Designing a nanobody against a Terriglobia transglycosylase SLT domain protein

The target is a transglycosylase SLT domain-containing protein from Terriglobia, possibly just one domain of it: MRKLITSGMFVMGIVSLPVSMSLSQARTTPSSDYRNDPRLQTLRNFFSKAECPAAKYSEAFLEAADAYELDWRLLPSLSFVESTGGKSARFNNLFGWDSGRAHFPNPIAAIHAVGYKLANSILYKDKSLDRLLATYNPKLEYAQKVKSVMRRISPSE

The starting nanobody, numbered sequentially along its chain: EVQLQASGGGLVQAGGSLRLSCAASGRTLNIIRMAWFRQAPGKEREFVTAITSARGRTSYTDSVKGRFTISRDNAKNTVYLEMNSLKPEDTAVYYCATALMGGGGLGSDESEYQYWGQGTQVTVSS

Computed backbone of the complex, before any changes:
Amino acid sequence: MRKLITSGMFVMGIVSLPVSMSLSQARTTPSSDYRNDPRLQTLRNFFSKAECPAAKYSEAFLEAADAYELDWRLLPSLSFVESTGGKSARFNNLFGWDSGRAHFPNPIAAIHAVGYKLANSILYKDKSLDRLLATYNPKLEYAQKVKSVMRRISPSE
Amino acid sequence: EVQLQASGGGLVQAGGSLRLSCAASGRTLNIIRMAWFRQAPGKEREFVTAITSARGRTSYTDSVKGRFTISRDNAKNTVYLEMNSLKPEDTAVYYCATALMGGGGLGSDESEYQYWGQGTQVTVSS
Repeated sequence: MRKLITSGMFVMGIVSLPVSMSLSQARTTPSSDYRNDPRLQTLRNFFSKAECPAAKYSEAFLEAADAYELDWRLLPSLSFVESTGGKSARFNNLFGWDSGRAHFPNPIAAIHAVGYKLANSILYKDKSLDRLLATYNPKLEYAQKVKSVMRRISPSE
Repeated sequence: EVQLQASGGGLVQAGGSLRLSCAASGRTLNIIRMAWFRQAPGKEREFVTAITSARGRTSYTDSVKGRFTISRDNAKNTVYLEMNSLKPEDTAVYYCATALMGGGGLGSDESEYQYWGQGTQVTVSS
């Protein structure tokens, strides 16, 4: 659940992260202008080539990555592996959270909820990429799949 | 690929200060973290400090906390290491390194860094 949401939390599509309560201000990023950021077009191109619904949330992926200090390719790659960038998502659950049972009011809420957990949950915080991915899904090939997608989004070499 | 140019080393008396710089060039889009490592004569290379690209979160090895400060200039793709209250045991070649793929951690393991500078010598005389 929602967890998680904190406290019977109520996420509004209009507010970028109301997660109810006072939490709306806890994860603001210093910058919200990604129009000239080369990562934005890179993400859009990746998702559009694969005809993924997630292409229109590319800016939200970047905002969440920056707010939670995650590799900017991580959340997009998780969504690609889990739901093919939204093609098979139900309840806006791009990430297959809670074995596919999690419900989110919109895809942007899902992006921020999962990003927040990866950065702050005791299960995930401060872990190396491999350990984080093994926690997310313990199958031996999972980490390799996610890292392969990260390289497809933006190769290191 | 990423190229790293480290500079600012030299000879200094114990108690003195130095400022190291490391400028990154090339394909810097994927840099998520930059770090300093050091290698003293006869020792294995060890982690000193790191800083994240997004929000500038830092970590330090215990022996330098309170004396060393890492900072960054995103416009120049450059990180700096201010070293104060230097001790003879800080004598080492200092290497900057970049991590190009990761989670949210401030990794201290050499294997998390893909590109390395040539190093700059710091010598602290007693």

Every structure and every effect on binding described here is a computer prediction, not a measurement.

The first trial changed the nanobody's S to W at position 53, in CDR2, and G to N at position 105, in CDR3. S53 had no lasting target contact, and G105 grazed the target's D126 and K127. The modelled interaction got stronger, making this the parent sequence. W53 found no steady partner, but N105 settled against D126 and K127, and the nanobody's R57 gained a salt bridge to target E69. Giving position 105 a side chain plausibly helped, though neither mutation was tested alone.

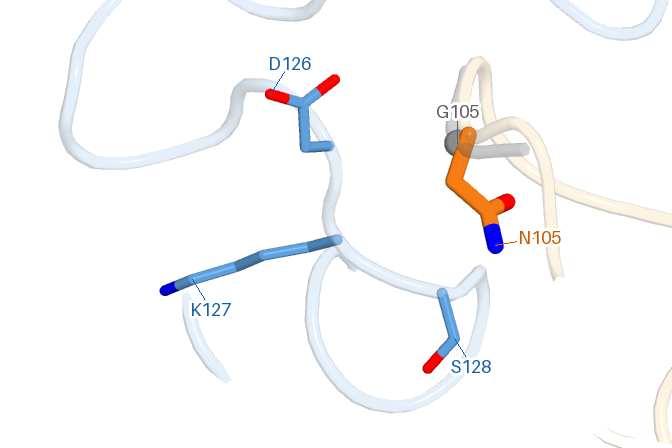
G to N at position 105 beside target D126, K127 and S128, with the old residue in gray, the new in orange and the target in blue. Each close-up shows one of several predicted models, with close polar atoms joined by dashes; the text counts only contacts that most of the models share.

The second trial changed three CDR3 residues: A to N at position 99, L to G at 100 and M to Y at 101. A99 had no steady contact, L100 lay against target S156 and hydrogen-bonded to R73 through its backbone, and M101 rested on the target's L129, K147 and M150. This was predicted to be very damaging, so the parent stayed. The variant could not be placed reliably, leaving no contacts to explain why.

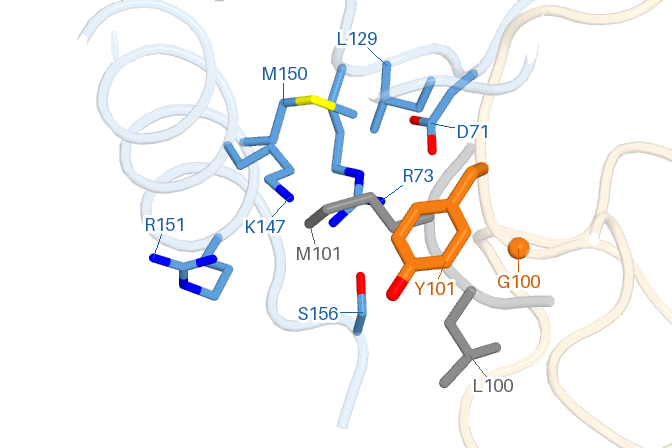
M to Y at position 101 and L to G at 100, near target R73, M150 and S156.

Next came I to Y at position 32, in CDR1, with N to K at 105 and E to L at 112. I32 had leaned on target D71, N105 on D126 and K127, and E112 only lightly on S128. The calculation strongly disfavored the set, and it was dropped. No dependable binding mode emerged, although a lysine near the target's K127 might suffer charge repulsion.

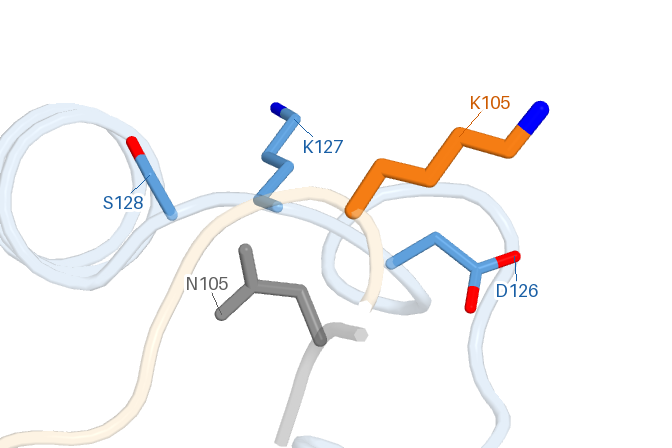
N to K at position 105, overlaid on the earlier design's pose near target D126, K127 and S128.

The fourth trial combined R to K at position 55, M to Y at 101 and G to W at 103. R55 had contacted target A67 and E69, M101 occupied its patch by M150, and G103 brushed E69, D71, K127 and L129. The mutations were predicted to destabilize the complex severely and were discarded. The arrangement was again uncertain, but tryptophan may be too large for a glycine site with so many neighbors.

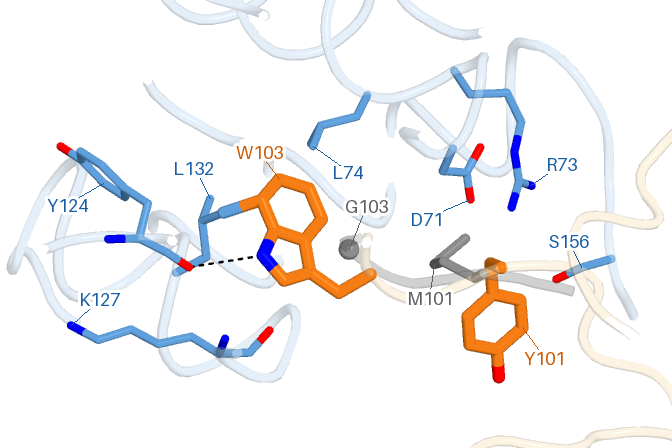
G to W at position 103 and M to Y at 101, near target D71, R73, K127 and L132.

The fifth trial made L to G at position 100, M to Y at 101 and G to T at 103. The old residues lay against target R73 and S156, against L129, K147 and M150, and loosely near K127, respectively. The calculation favored this variant, which became the parent sequence. Y101 spread across the target's R73, M150, R151, S156 and E157, hydrogen-bonding to E157 and the S156 backbone. G100 made backbone hydrogen bonds to R73 and S156, while T103 bonded to the K127 backbone and touched L129.

Tyrosine offers a broad ring and a hydroxyl, which seem to suit this partly polar patch. Yet G100 and Y101 were also in the second trial, so their value apparently depends on their neighbors, perhaps on the small, polar T103.

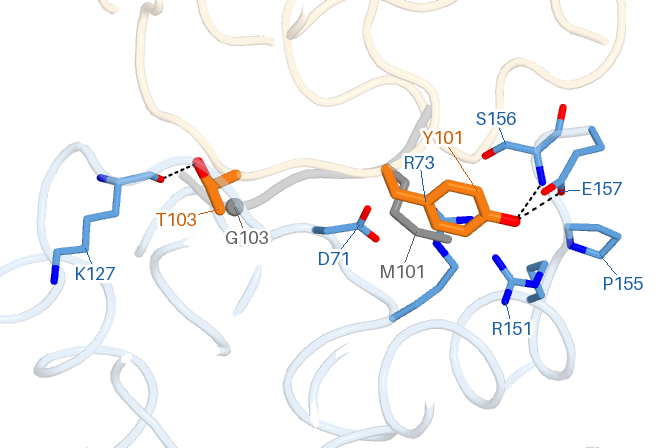
M to Y at position 101 and G to T at 103, with target R73, K127, R151, S156 and E157.

The sixth trial tried T to I at position 52, R to Y at 57 and N to Q at 105. T52 had hydrogen-bonded to target E69, R57 formed a salt bridge with it, and N105 sat against D126 and K127. The modelled interaction became much weaker, and the parent was kept. No trustworthy placement resulted, but removing both a hydroxyl and a positive charge beside the acidic E69 is a plausible cause.

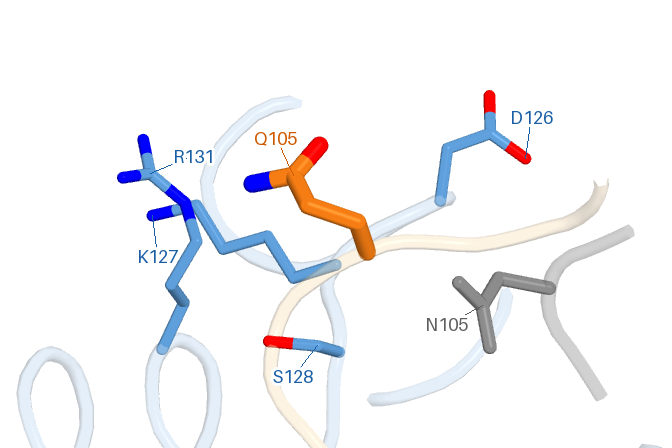
N to Q at position 105, overlaid on the earlier design's pose near target D126, K127 and R131.

In the seventh trial, the mutations were G to S at position 100, Y to W at 101 and Y to W at 115. G100 had bonded to target R73 and S156, Y101 to S156 and E157, and Y115 to the S156 backbone. These were predicted to be damaging and were not kept. S100 preserved the backbone bonds, but W101 lost its hydrogen bonds despite wide contact, and W115 only skimmed S156 and E157. Larger rings apparently could not replace the tyrosine hydroxyls.

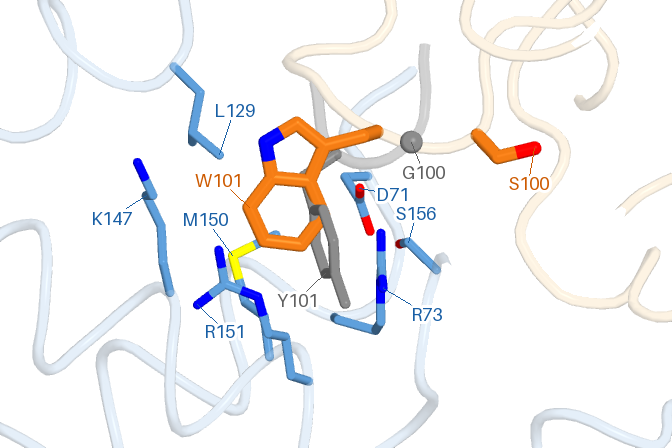
Y to W at position 101 and G to S at 100, near target R73, M150, R151 and S156.

The eighth trial introduced L to F at position 29, A to R at 54 and Y to M at 101. L29 had touched target P38, R39 and W72, A54 rested on D66, and Y101 reached S156 and E157. The calculation heavily disfavored the variant, leaving the parent in place. F29 lost contact with P38, and M101 returned to L129, K147 and M150 without hydrogen bonds. R54 formed a salt bridge with D66 but approached the target's positive R39, which may have offset that gain.

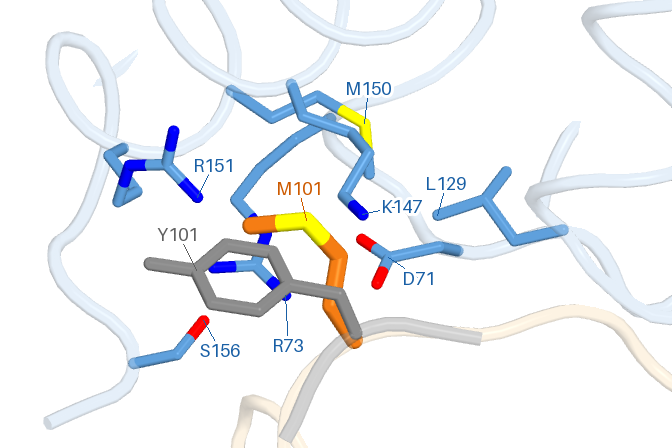
Y to M at position 101, among target L129, K147, M150 and S156.

The ninth trial changed A to N at position 99, G to S at 107 and E to A at 110, all CDR3 residues without steady target contacts. The set was predicted to be advantageous and became the parent sequence. The new residues made no steady contacts either, although the nanobody's N105 gained a hydrogen bond to the backbone of target D126. The benefit may come indirectly from the loop's shape, since the contacts explain little.

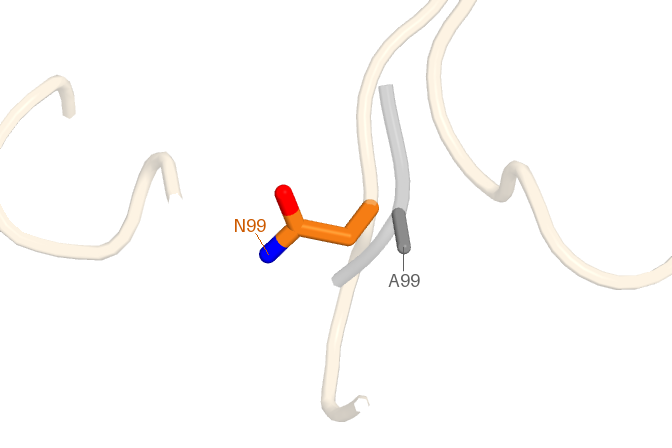
A to N at position 99, with no target residue near enough to show.

The tenth trial paired L to N at position 29 with Y to H at 115. L29 had nestled against target P38 and R39, with a backbone bond to W72, while Y115 both lay against and bonded to S156. The modelled interaction got weaker, so the parent stood. N29 kept the same partners, whereas H115 retained only the hydrogen bond, and the nanobody's R27 lost its bond to target E157. Less nonpolar surface at both sites may be responsible.

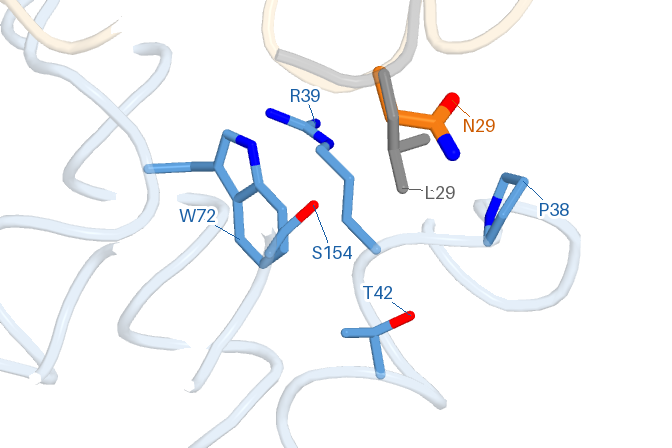
L to N at position 29, beside target P38, R39 and W72.

Then came T to S at position 52, G to L at 100 and Y to M at 101. T52 had touched and bonded to target E69, G100 bonded to R73 and S156, and Y101 to S156 and E157. This was predicted to destabilize the complex and was set aside. S52 kept its hydrogen bond with less packing, and L100 kept its backbone bonds. M101 lacked the tyrosine's hydrogen bonds, and the nanobody's R27 released target P155's backbone, suggesting a looser hold on the target's C-terminal tail.

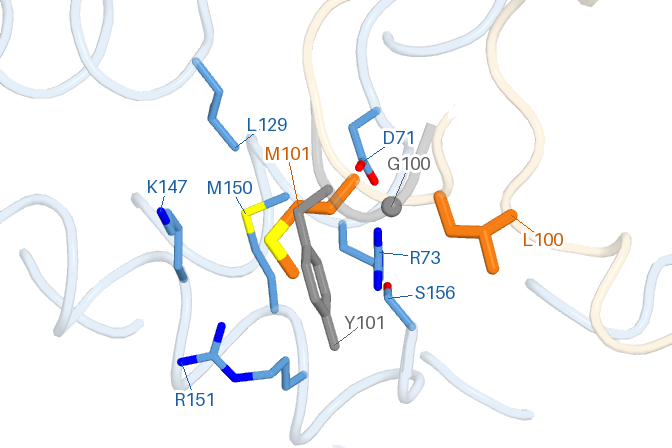
Y to M at position 101 and G to L at 100, near target R73, M150 and S156.

The twelfth trial made A to R at position 54 and Y to M at 101, replacing the residues that contacted target D66 and the tail, respectively. The pair was predicted to be highly damaging, and the parent remained. R54 again bridged to D66 while sitting near R39, M101 made no hydrogen bonds, and the nanobody's R27 lost both bonds to the tail. A large penalty therefore did not require the eighth trial's F29.

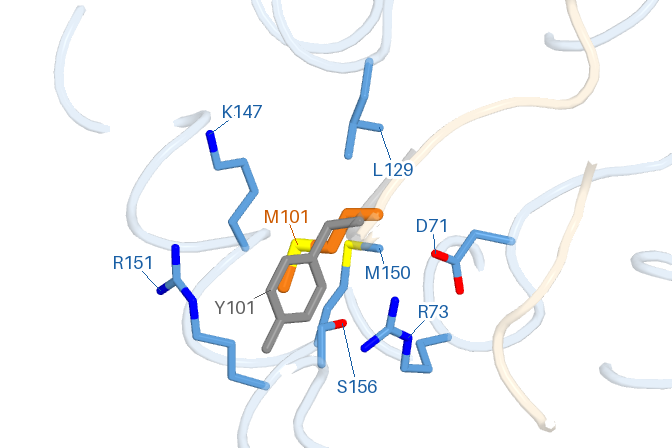
Y to M at position 101, with target R73, L129, M150 and R151.

The thirteenth trial changed R to P at position 27, N to H at 30 and T to K at 52. R27 had bonded to the backbone of target P155 and E157, N30 to W72, S154 and P155, and T52 to E69. The modelled interaction weakened sharply, and the variant was dropped. The nanobody shifted on the target: P27 had no steady contact, H30 bonded to D66 instead, and K52 bonded to the E69 backbone. Losing the CDR1 hydrogen bonds probably helped dislodge it.

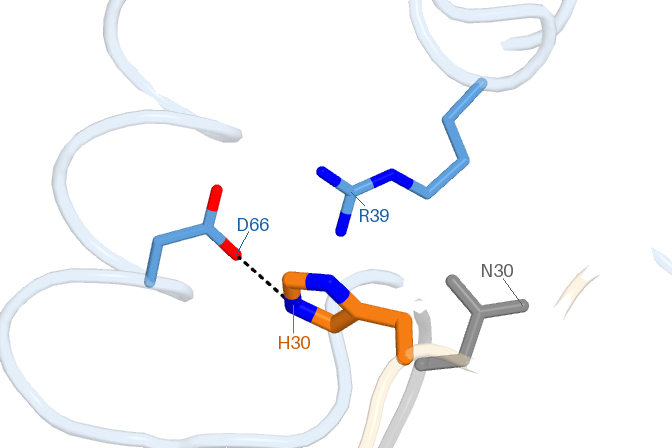
N to H at position 30 near target R39 and D66, with the old binder overlaid on the new pose.

The fourteenth trial combined N to D at position 99 with Y to M at 101. N99 had no steady partner, while Y101 bonded to target S156 and E157. The calculation disfavored the pair, so the parent was retained. D99 stayed clear of the target, and M101 packed on L129, K147, M150 and R151 without hydrogen bonds. Losing the tyrosine is the likelier cause, though an indirect effect of D99 remains possible.

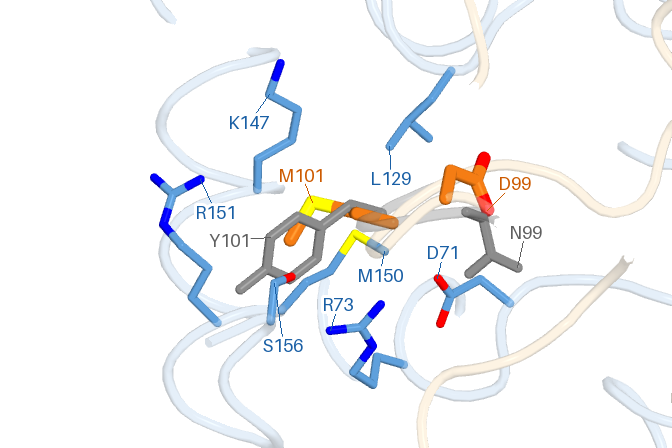
Y to M at position 101 and N to D at 99, near target R73, K147 and M150.

The fifteenth trial applied L to F at position 29, A to R at 54 and Y to M at 101 to the current parent. The old residues contacted target P38, R39 and W72, then D66, then the tail, respectively. The complex was predicted to be far less stable, and the parent was unchanged. F29 touched only P38, M101 lacked the tail bonds, and R54 again sat between D66 and R39. Every M101 reversion that included R54 fared worse against its parent than those without it, suggesting that arginine adds its own cost.

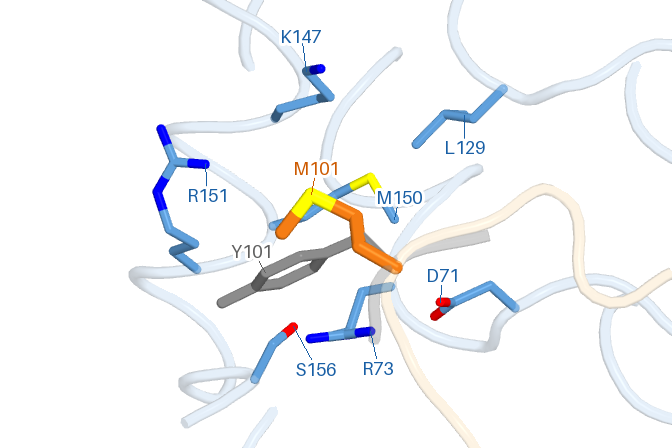
Y to M at position 101, near target L129, K147, M150 and R151.

The best design came from the ninth trial, with a confidently modelled interface and a predicted interaction much stronger than the starting nanobody's. It carries W53, N99, G100, Y101, T103, N105, S107 and A110: EVQLQASGGGLVQAGGSLRLSCAASGRTLNIIRMAWFRQAPGKEREFVTAITWARGRTSYTDSVKGRFTISRDNAKNTVYLEMNSLKPEDTAVYYCATNGYGTGNLSSDASEYQYWGQGTQVTVSS

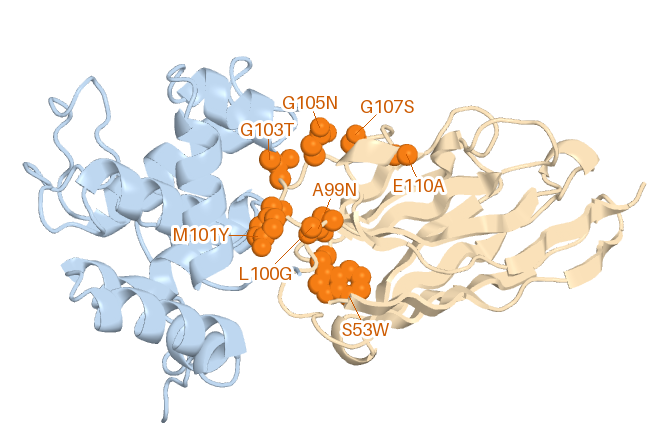
The final complex, with the target in pale blue, the nanobody in pale orange and side chains that differ from the start as orange spheres.

The predictions favor a binder that hydrogen-bonds to the target's tail, S154 to E157, using R27, N30 and tyrosines at 101 and 115. They favor small residues around Y101, with G100 bonding to target R73 and T103 to K127, and an asparagine at 105 beside D126. Target E69 appears to want a hydroxyl at binder position 52 and a positive charge at 57, while leucine at 29 suits P38 and R39.

The calculations argue against methionine or tryptophan in place of Y101, a bulky residue at 103, arginine at 54 near target R39, and removal of the CDR1 hydrogen bonds. Because mutations were always made in groups, these preferences are inferences, and each may depend on the surrounding loop.